# Side-chain replacements in a minibinder against a thioesterase

The target is a thioesterase from Pseudomonadota.

Target sequence: MPHTSPENRKSYVKFVKIPTRWIDNDLYGHVNNTVFYSYFDTAINTYLIKFGNLNIHSGDIIGVCAESHCSYLKAVHFPQELEVGIRVNGLSEKSVRYELGLFNFNTSKAAAQGWFVHVFVNRRNMKPVKIPNKIKTALMKLEAPFNANQN

Starting minibinder: SDEEADEIMRELVRALRAHGGLRQWALVAQFFQRLERQGITEEEVARLARRHGYDPEQALALYRIFKALRRFVREQ

Modelled complex:
Amino acid sequence: MPHTSPENRKSYVKFVKIPTRWIDNDLYGHVNNTVFYSYFDTAINTYLIKFGNLNIHSGDIIGVCAESHCSYLKAVHFPQELEVGIRVNGLSEKSVRYELGLFNFNTSKAAAQGWFVHVFVNRRNMKPVKIPNKIKTALMKLEAPFNANQN
Amino acid sequence: SDEEADEIMRELVRALRAHGGLRQWALVAQFFQRLERQGITEEEVARLARRHGYDPEQALALYRIFKALRRFVREQ
């Protein structure tokens, strides 16, 4: 029995396309729940590379997931084409809360949704550091307007 | 349960071996989050890692990083 209502596509700010792969399907022909984490993580990093100048090869600062939650609402499978909707709700000096929705092609209701809290760290010692300015600017563009009904 | 913790550790070790802990940290962290919910201690993480053929010192170090990051978020 679901305890969470599916988010509408319109509640997210930016979308990143995510192809499914044959190996994503489990024994029953559906995407394994742990693979959803990789979809969300791919979408976040794709956005930051493209709009935040994140350098995954040589940069010293990375965002790492400190806490997360996902609700799995509807099955997805290869070869569906998926999109991840992203919004930000909680941006501080060193951390960010992403809110994420996974959508099948041409659907308005999320098949999965959740939130990831990232802390930016120096990757050599994993100590929290200030979000680099270009990344912070890109994250500010994802901030969702206040919505009293989201509680 | 002991069986559920072994299953979680098996999947965690698989993720760690594929790409290392930092590259797949979101997956690693969610496995640690599940182990923590099972009441698994640091000593038990090291023992489970050894049982599944993974360096117990590396597993323990990663688990401590996970807990430190969660504490940082909780204390903000």

All structures and outcomes here are computed, and none rests on a binding measurement.

## Round 1: Ala26Ile, Ile65Met, Phe72Met

With Ala26Ile, Ile65Met and Phe72Met, predicted binding is weaker than for the starting design. Ile26, in the binder's second helix, reaches beyond target Cys65 to Tyr37 and Phe116, and both methionines keep their predecessors' partners. However, binder Trp25 loses its packing and backbone hydrogen bond with target Cys65, and binder Leu22 leaves target Met126. The branched isoleucine may displace its neighbours. The starting sequence remains the working design.

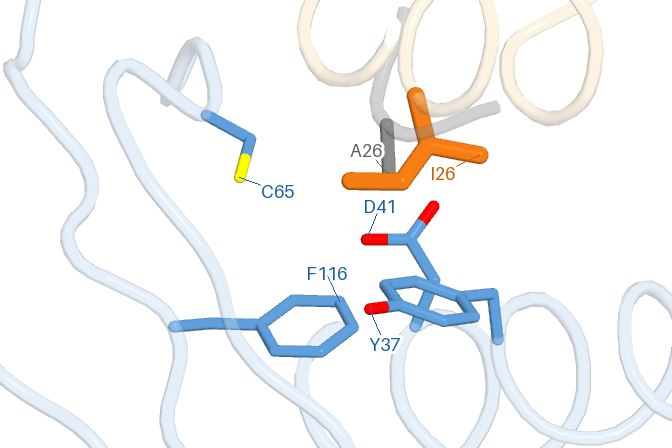
Ala26Ile beside target Tyr37, Asp41, Cys65 and Phe116, with the old side chain gray, the new one orange and target residues blue. Throughout, dashed lines are the polar contacts of just the one model drawn; only those that persist from model to model count as bonds in the text.

## Round 2: Ala26Asp, Gln30His

Ala26Asp and Gln30His together bring a predicted gain. Where alanine only touched target Cys65, Asp26 hydrogen-bonds to that residue's backbone and to target His118. One helical turn along, His30 keeps the glutamine's packing against target Tyr37 and adds a hydrogen bond to it. These polar links plausibly outweigh placing Asp26 near the like charge of target Asp41. Both replacements enter the working design.

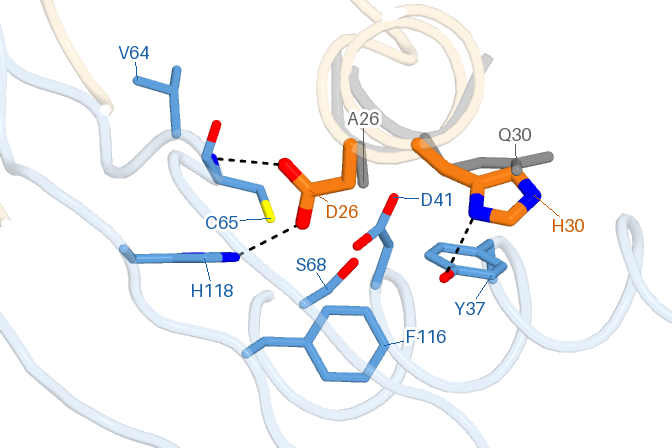
Ala26Asp and Gln30His, with target residues including Tyr37, Asp41, Cys65 and His118.

## Round 3: Asp2Ala, Ala68Glu, Glu75Arg

Predicted affinity holds level with Asp2Ala, Ala68Glu and Glu75Arg. These positions, in the binder's first and fourth helices, have no lasting target contact before or after, which probably explains why their charges matter so little. Binder Leu69 slips off target Val64 without evident cost. The working design is unchanged.

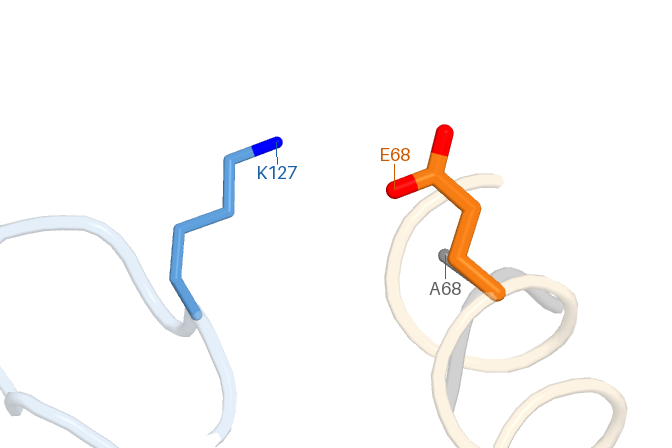
Ala68Glu, shown with target Lys127.

## Round 4: Arg17Lys, Arg23Gly

Arg17Lys and Arg23Gly make no appreciable difference to the prediction. Neither position 17, in the first helix, nor position 23, in the following loop, engages the target with either side chain. Binder Leu69 again loses target Val64, suggesting that this contact is dispensable. Neither replacement is kept.

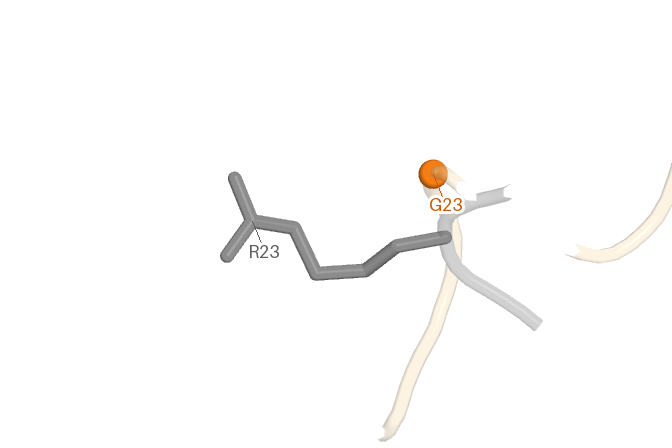
Arg23Gly, with no target residue near enough to draw.

## Round 5: Leu35Met, Glu36His, Phe66Trp

The combination of Leu35Met, Glu36His and Phe66Trp comes out ahead in the prediction. In the fourth helix, Phe66 only grazed target Ala66, whereas Trp66 hydrogen-bonds to its backbone. Tryptophan's ring NH offers a donor that phenylalanine lacks, making it the likeliest contributor, though it is not tested alone. Positions 35 and 36 stay clear of the target. Binder Leu69 and Arg70 give up packing on target Val64 and Ala66, respectively. All three replacements are carried forward.

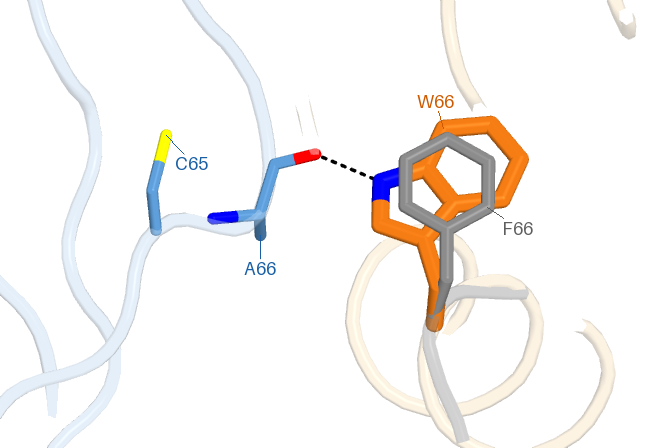
Phe66Trp next to target Cys65 and Ala66.

## Round 6: Leu22Tyr, Ala29Arg, His30Arg, Gln33Glu

Leu22Tyr, Ala29Arg, His30Arg and Gln33Glu produce a large predicted loss. Tyr22, in the loop before the second helix, leaves target Met126 for Ile56, Ile62 and Arg123. Arg29 gains a hydrogen bond to target Ser68, but Glu33 loses the glutamine's bond to that residue's backbone, and Arg30 no longer hydrogen-bonds to target Tyr37. Binder Trp25 and Asp26 also lose contacts with target Cys65. The new links apparently cannot make up for a loosened second helix, and the working design stands.

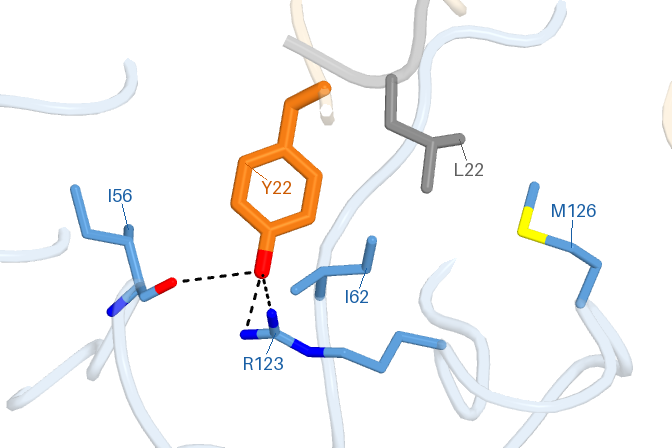
Leu22Tyr among target Ile56, Ile62, Arg123 and Met126.

## Round 7: Asp26Gln, Ile65Val

Asp26Gln with Ile65Val leaves predicted binding about where it was. Gln26 removes the like-charge pairing with target Asp41 and keeps the hydrogen bond to His118, while trading the backbone bond at target Cys65 for one at Tyr37. Val65 still rests against target Met126. Position 26 therefore seems to need hydrogen bonding more than a negative charge. The working design retains Asp26 and Ile65.

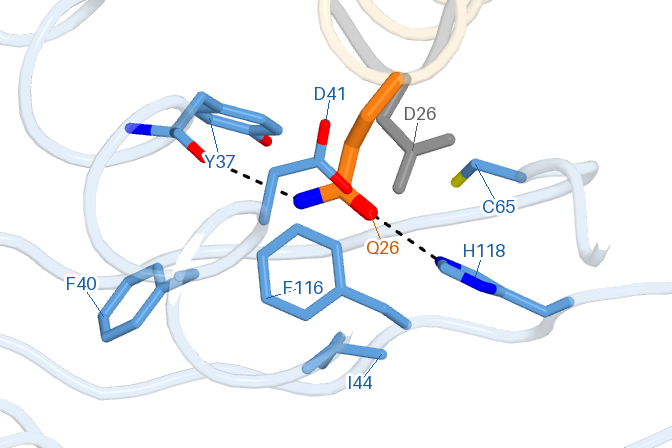
Asp26Gln, with target residues including Tyr37, Asp41, Cys65, Phe116 and His118.

## Round 8: Leu22Tyr, Ile65Met, Arg70Ser, Phe72Leu

Predicted affinity falls sharply with Leu22Tyr, Ile65Met, Arg70Ser and Phe72Leu. Tyr22 gives up target Met126 and this time finds no other partner, although Met65 maintains its own contact there. In the fourth helix, Ser70 reduces a salt bridge with target Glu67 to a hydrogen bond, and Leu72 keeps target Val119 and Pro128 but not Lys94. Lost charge pairing and thinner packing could both contribute. The set is dropped.

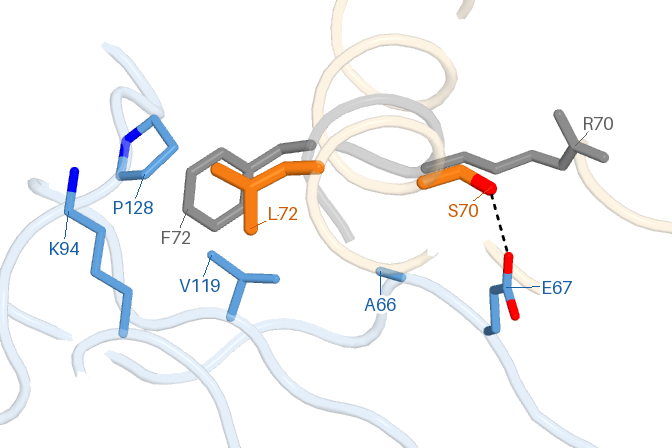
Phe72Leu and Arg70Ser facing target Ala66, Glu67, Lys94, Val119 and Pro128.

## Round 9: His30Gln, Phe72Trp

The variant carrying His30Gln and Phe72Trp comes out behind in the prediction. Returning to glutamine removes the hydrogen bond to target Tyr37, and the larger Trp72 reaches only the residues that phenylalanine already covered. Binder Leu27 also parts from target Thr34 and Tyr37, and binder Leu69 from target Val119. This fits a useful role for His30, though the tryptophan may itself disturb the fit. Neither is adopted.

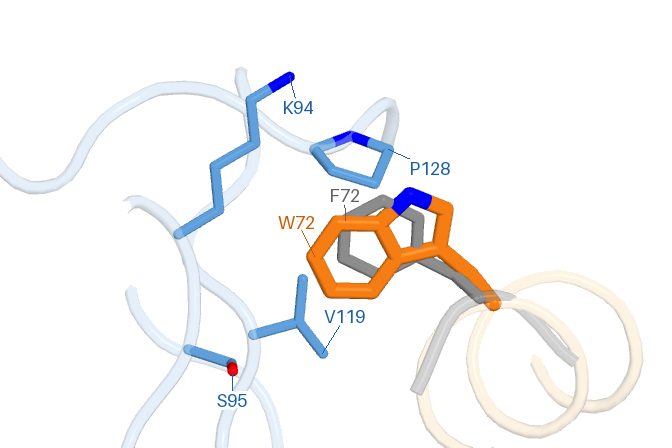
Phe72Trp beside target Lys94, Ser95, Val119 and Pro128.

## Round 10: Asp2Ala, Ile40Val, Glu57Ala

The prediction is essentially unmoved by Asp2Ala, Ile40Val and Glu57Ala. Removing two helix carboxylates and shortening a loop side chain neither makes nor breaks a target contact, as all three positions lie outside the interface. The working design stays as it is.

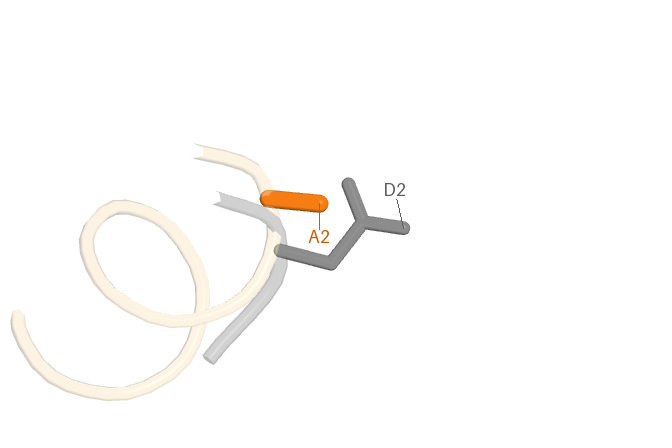
Asp2Ala, with no target residue within drawing range.

## Round 11: Trp66Ile, Leu69Tyr, Arg70Phe, Arg74Trp

With Trp66Ile, Leu69Tyr, Arg70Phe and Arg74Trp, predicted binding is far weaker. The complex cannot be modelled reliably, so the new contacts are unknown. Previously, Trp66 bonded to the backbone of target Ala66, Leu69 lay against target Val119, and both arginines paired with target Glu67. Stripping those polar groups from the fourth helix while adding bulky rings probably suits this partly charged surface poorly. None is retained.

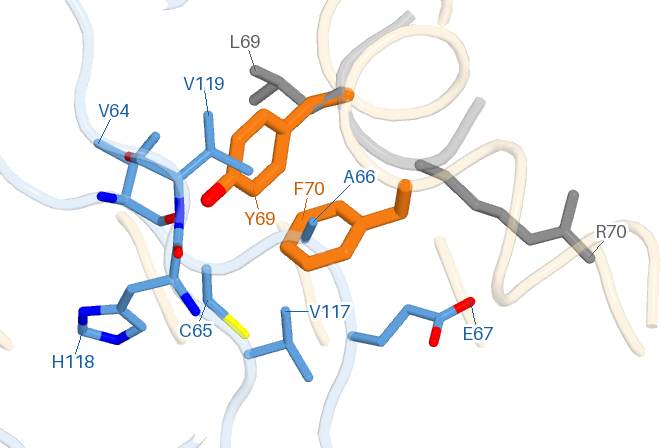
Leu69Tyr and Arg70Phe laid onto the earlier design's pose, near target Val64 to Glu67 and Val117 to Val119.

## Round 12: Ala15Leu, Gly21Pro, Glu42Asp, Val73Ala

Predicted affinity rises with Ala15Leu, Gly21Pro, Glu42Asp and Val73Ala. The contacts do not explain why. Positions 15, 21 and 42 have no steady target partner, Ala73 only brushes target Ala66 and Val117 where valine packed against them, and binder Gln76 loses a hydrogen bond to target Ser95. Proline might stiffen the loop before the second helix, but that is conjecture. All four join the working design.

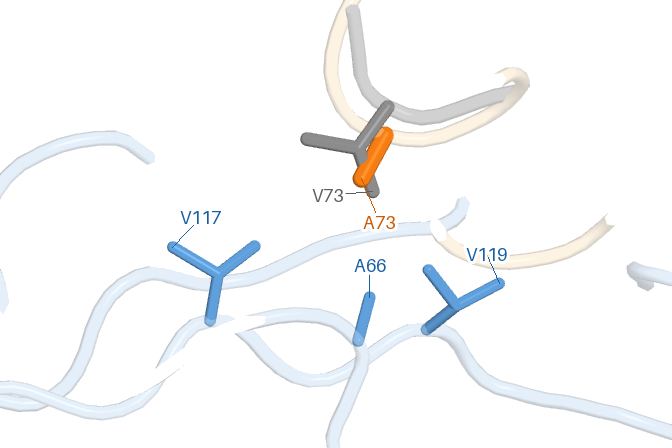
Val73Ala opposite target Ala66, Val117 and Val119.

## Round 13: Trp25Phe, Phe31Ser, Trp66Val

A large predicted loss follows Trp25Phe, Phe31Ser and Trp66Val. Phe25 still covers target Val64 and Met126 but loses Cys65, having no NH to offer its backbone. Val66 likewise gives up target Ala66. Ser31 loses only a faint touch on target Thr34, though removing a ring could also unsettle the binder's fold. Binder Gln33 shifts its backbone bond from target Ser68 to Ala66. The tryptophans look like anchors on this strand, and the working design keeps all three original residues.

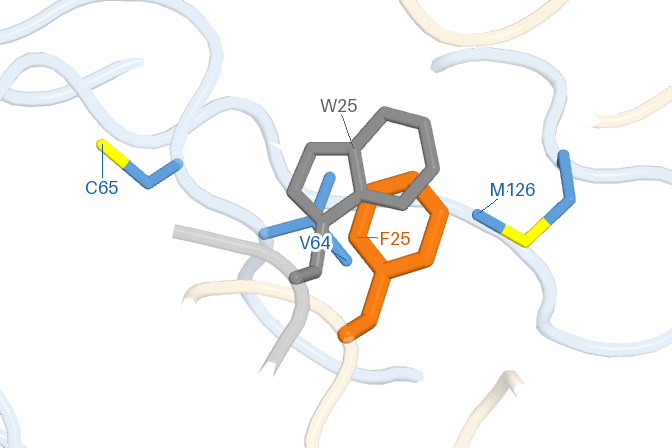
Trp25Phe against target Val64, Cys65 and Met126.

## Round 14: His30Tyr, Ile65Trp, Leu69Arg

His30Tyr, Ile65Trp and Leu69Arg put the variant far behind in the prediction. Tyr30 packs against target Tyr37 without histidine's hydrogen bond. Trp65 adds contact with target Val64 and a backbone bond to Met126, but binder Trp25 loses Met126, perhaps through crowding. Arg69 moves from target Val119 to Pro128, bringing charge to a nonpolar patch, and binder Arg70 loses its salt bridge with target Glu67. The variant is set aside.

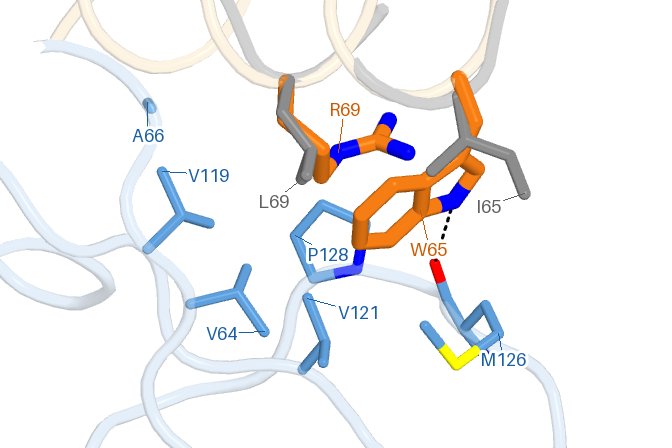
Leu69Arg and Ile65Trp, with target residues including Val64, Val119, Met126 and Pro128.

## Round 15: Leu27Arg, Gln33Lys, Trp66Lys, Gln76Arg

Predicted affinity drops steeply with Leu27Arg, Gln33Lys, Trp66Lys and Gln76Arg. Leu27 sat against target Thr34 and Tyr37, whereas arginine only skims Thr34 and Ser38. Lys33 preserves the backbone bond to target Ser68, but Lys66 loses the one to Ala66. The terminal Arg76 forfeits only marginal contacts. Since no new salt bridge appears, the added charges seem to offer nothing in return for the lost packing and hydrogen bond. The working design is unaltered.

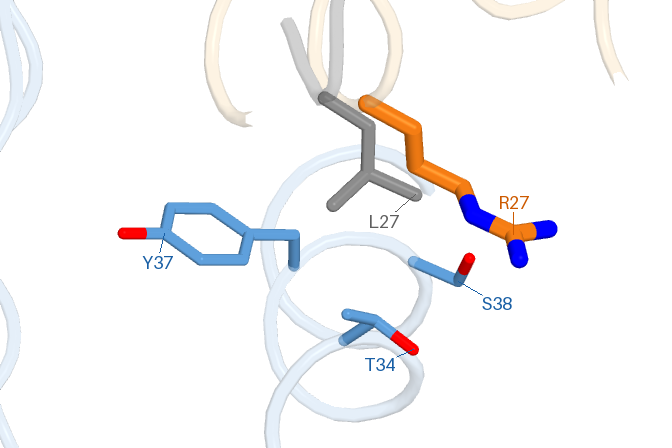
Leu27Arg near target Thr34, Tyr37 and Ser38.

## Round 16: Ala46Val, Arg51Lys

Ala46Val and Arg51Lys are neutral in the prediction. Both are modest changes in the binder's third helix, where neither the old nor the new side chains engage the target. They are not carried forward.

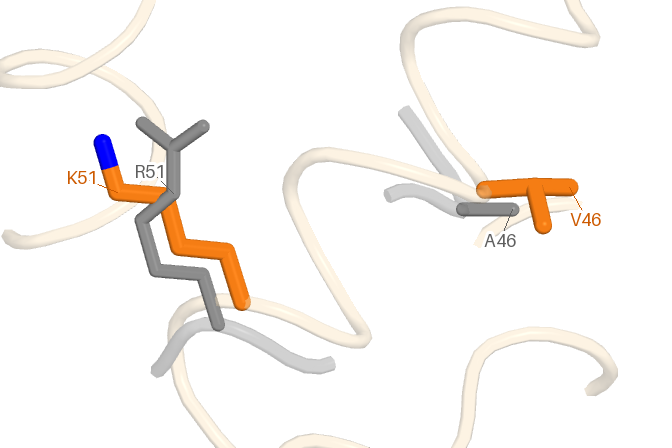
Ala46Val and Arg51Lys, with no target residue close enough to show.

## Round 17: Ala29Leu, Arg37Met

Predicted binding is much weaker with Ala29Leu and Arg37Met, both in the second helix. Leu29 touches target Cys65 just as alanine did, and binder position 37 remains free of target contacts. Binder Arg70 and Arg74 lose their packing against target Glu67. These small shifts hardly account for so large an effect, though leucine may be too bulky this close to the target's strand. Neither replacement is kept.

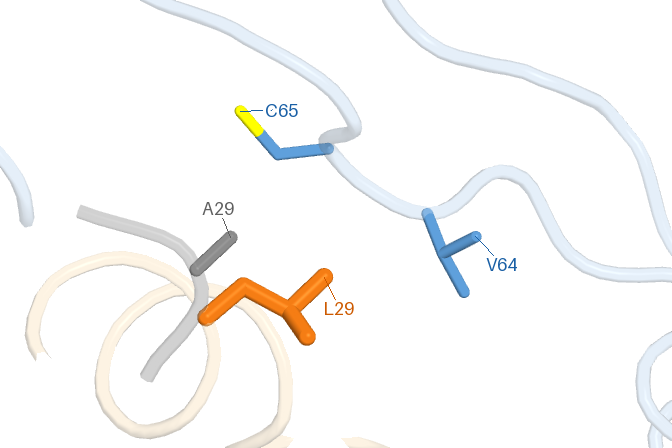
Ala29Leu alongside target Val64 and Cys65.

## The final design

The best design is the working design from round 12, carrying Ala15Leu, Gly21Pro, Ala26Asp, Gln30His, Leu35Met, Glu36His, Glu42Asp, Phe66Trp and Val73Ala. Its predicted binding is far stronger than that of the start, and its interface is modelled with confidence.

Final sequence: SDEEADEIMRELVRLLRAHGPLRQWDLVAHFFQRMHRQGITDEEVARLARRHGYDPEQALALYRIWKALRRFAREQ

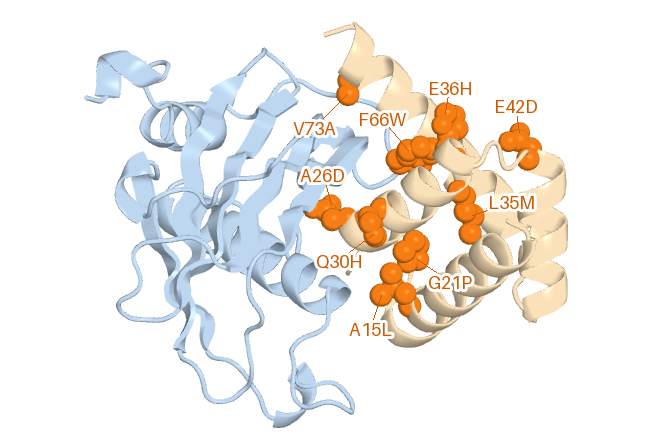
The whole final complex, with the target pale blue, the binder pale orange and side chains that differ from the start as orange spheres.

## What this target wants from a binder

The predictions favor a binder whose second and fourth helices hydrogen-bond to the backbone of the target strand from Val64 to Ser68. Binder Trp25 and Asp26 bond to target Cys65, Trp66 to target Ala66, and Gln33 to target Ser68. Position 26 suits a polar side chain that reaches target His118, with glutamine apparently serving as well as aspartate. At position 30, histidine is the only residue tried that hydrogen-bonds to target Tyr37.

Around these links, the models favor moderately sized nonpolar residues: binder Leu22 and Ile65 (or valine) at target Met126, Leu27 at target Thr34 and Tyr37, Leu69 at target Val119, and Phe72 across target Lys94, Val119 and Pro128. Alanine suits binder position 29, and Arg70 and Arg74 supply positive charge opposite target Glu67.

The predictions disfavor sets that remove either tryptophan or the arginines facing Glu67, put charge at binder positions 27 or 69, or add bulk at 22, 29 or 72. These replacements come in groups, so their individual costs remain uncertain. Changes confined to positions away from the interface leave predicted binding about the same.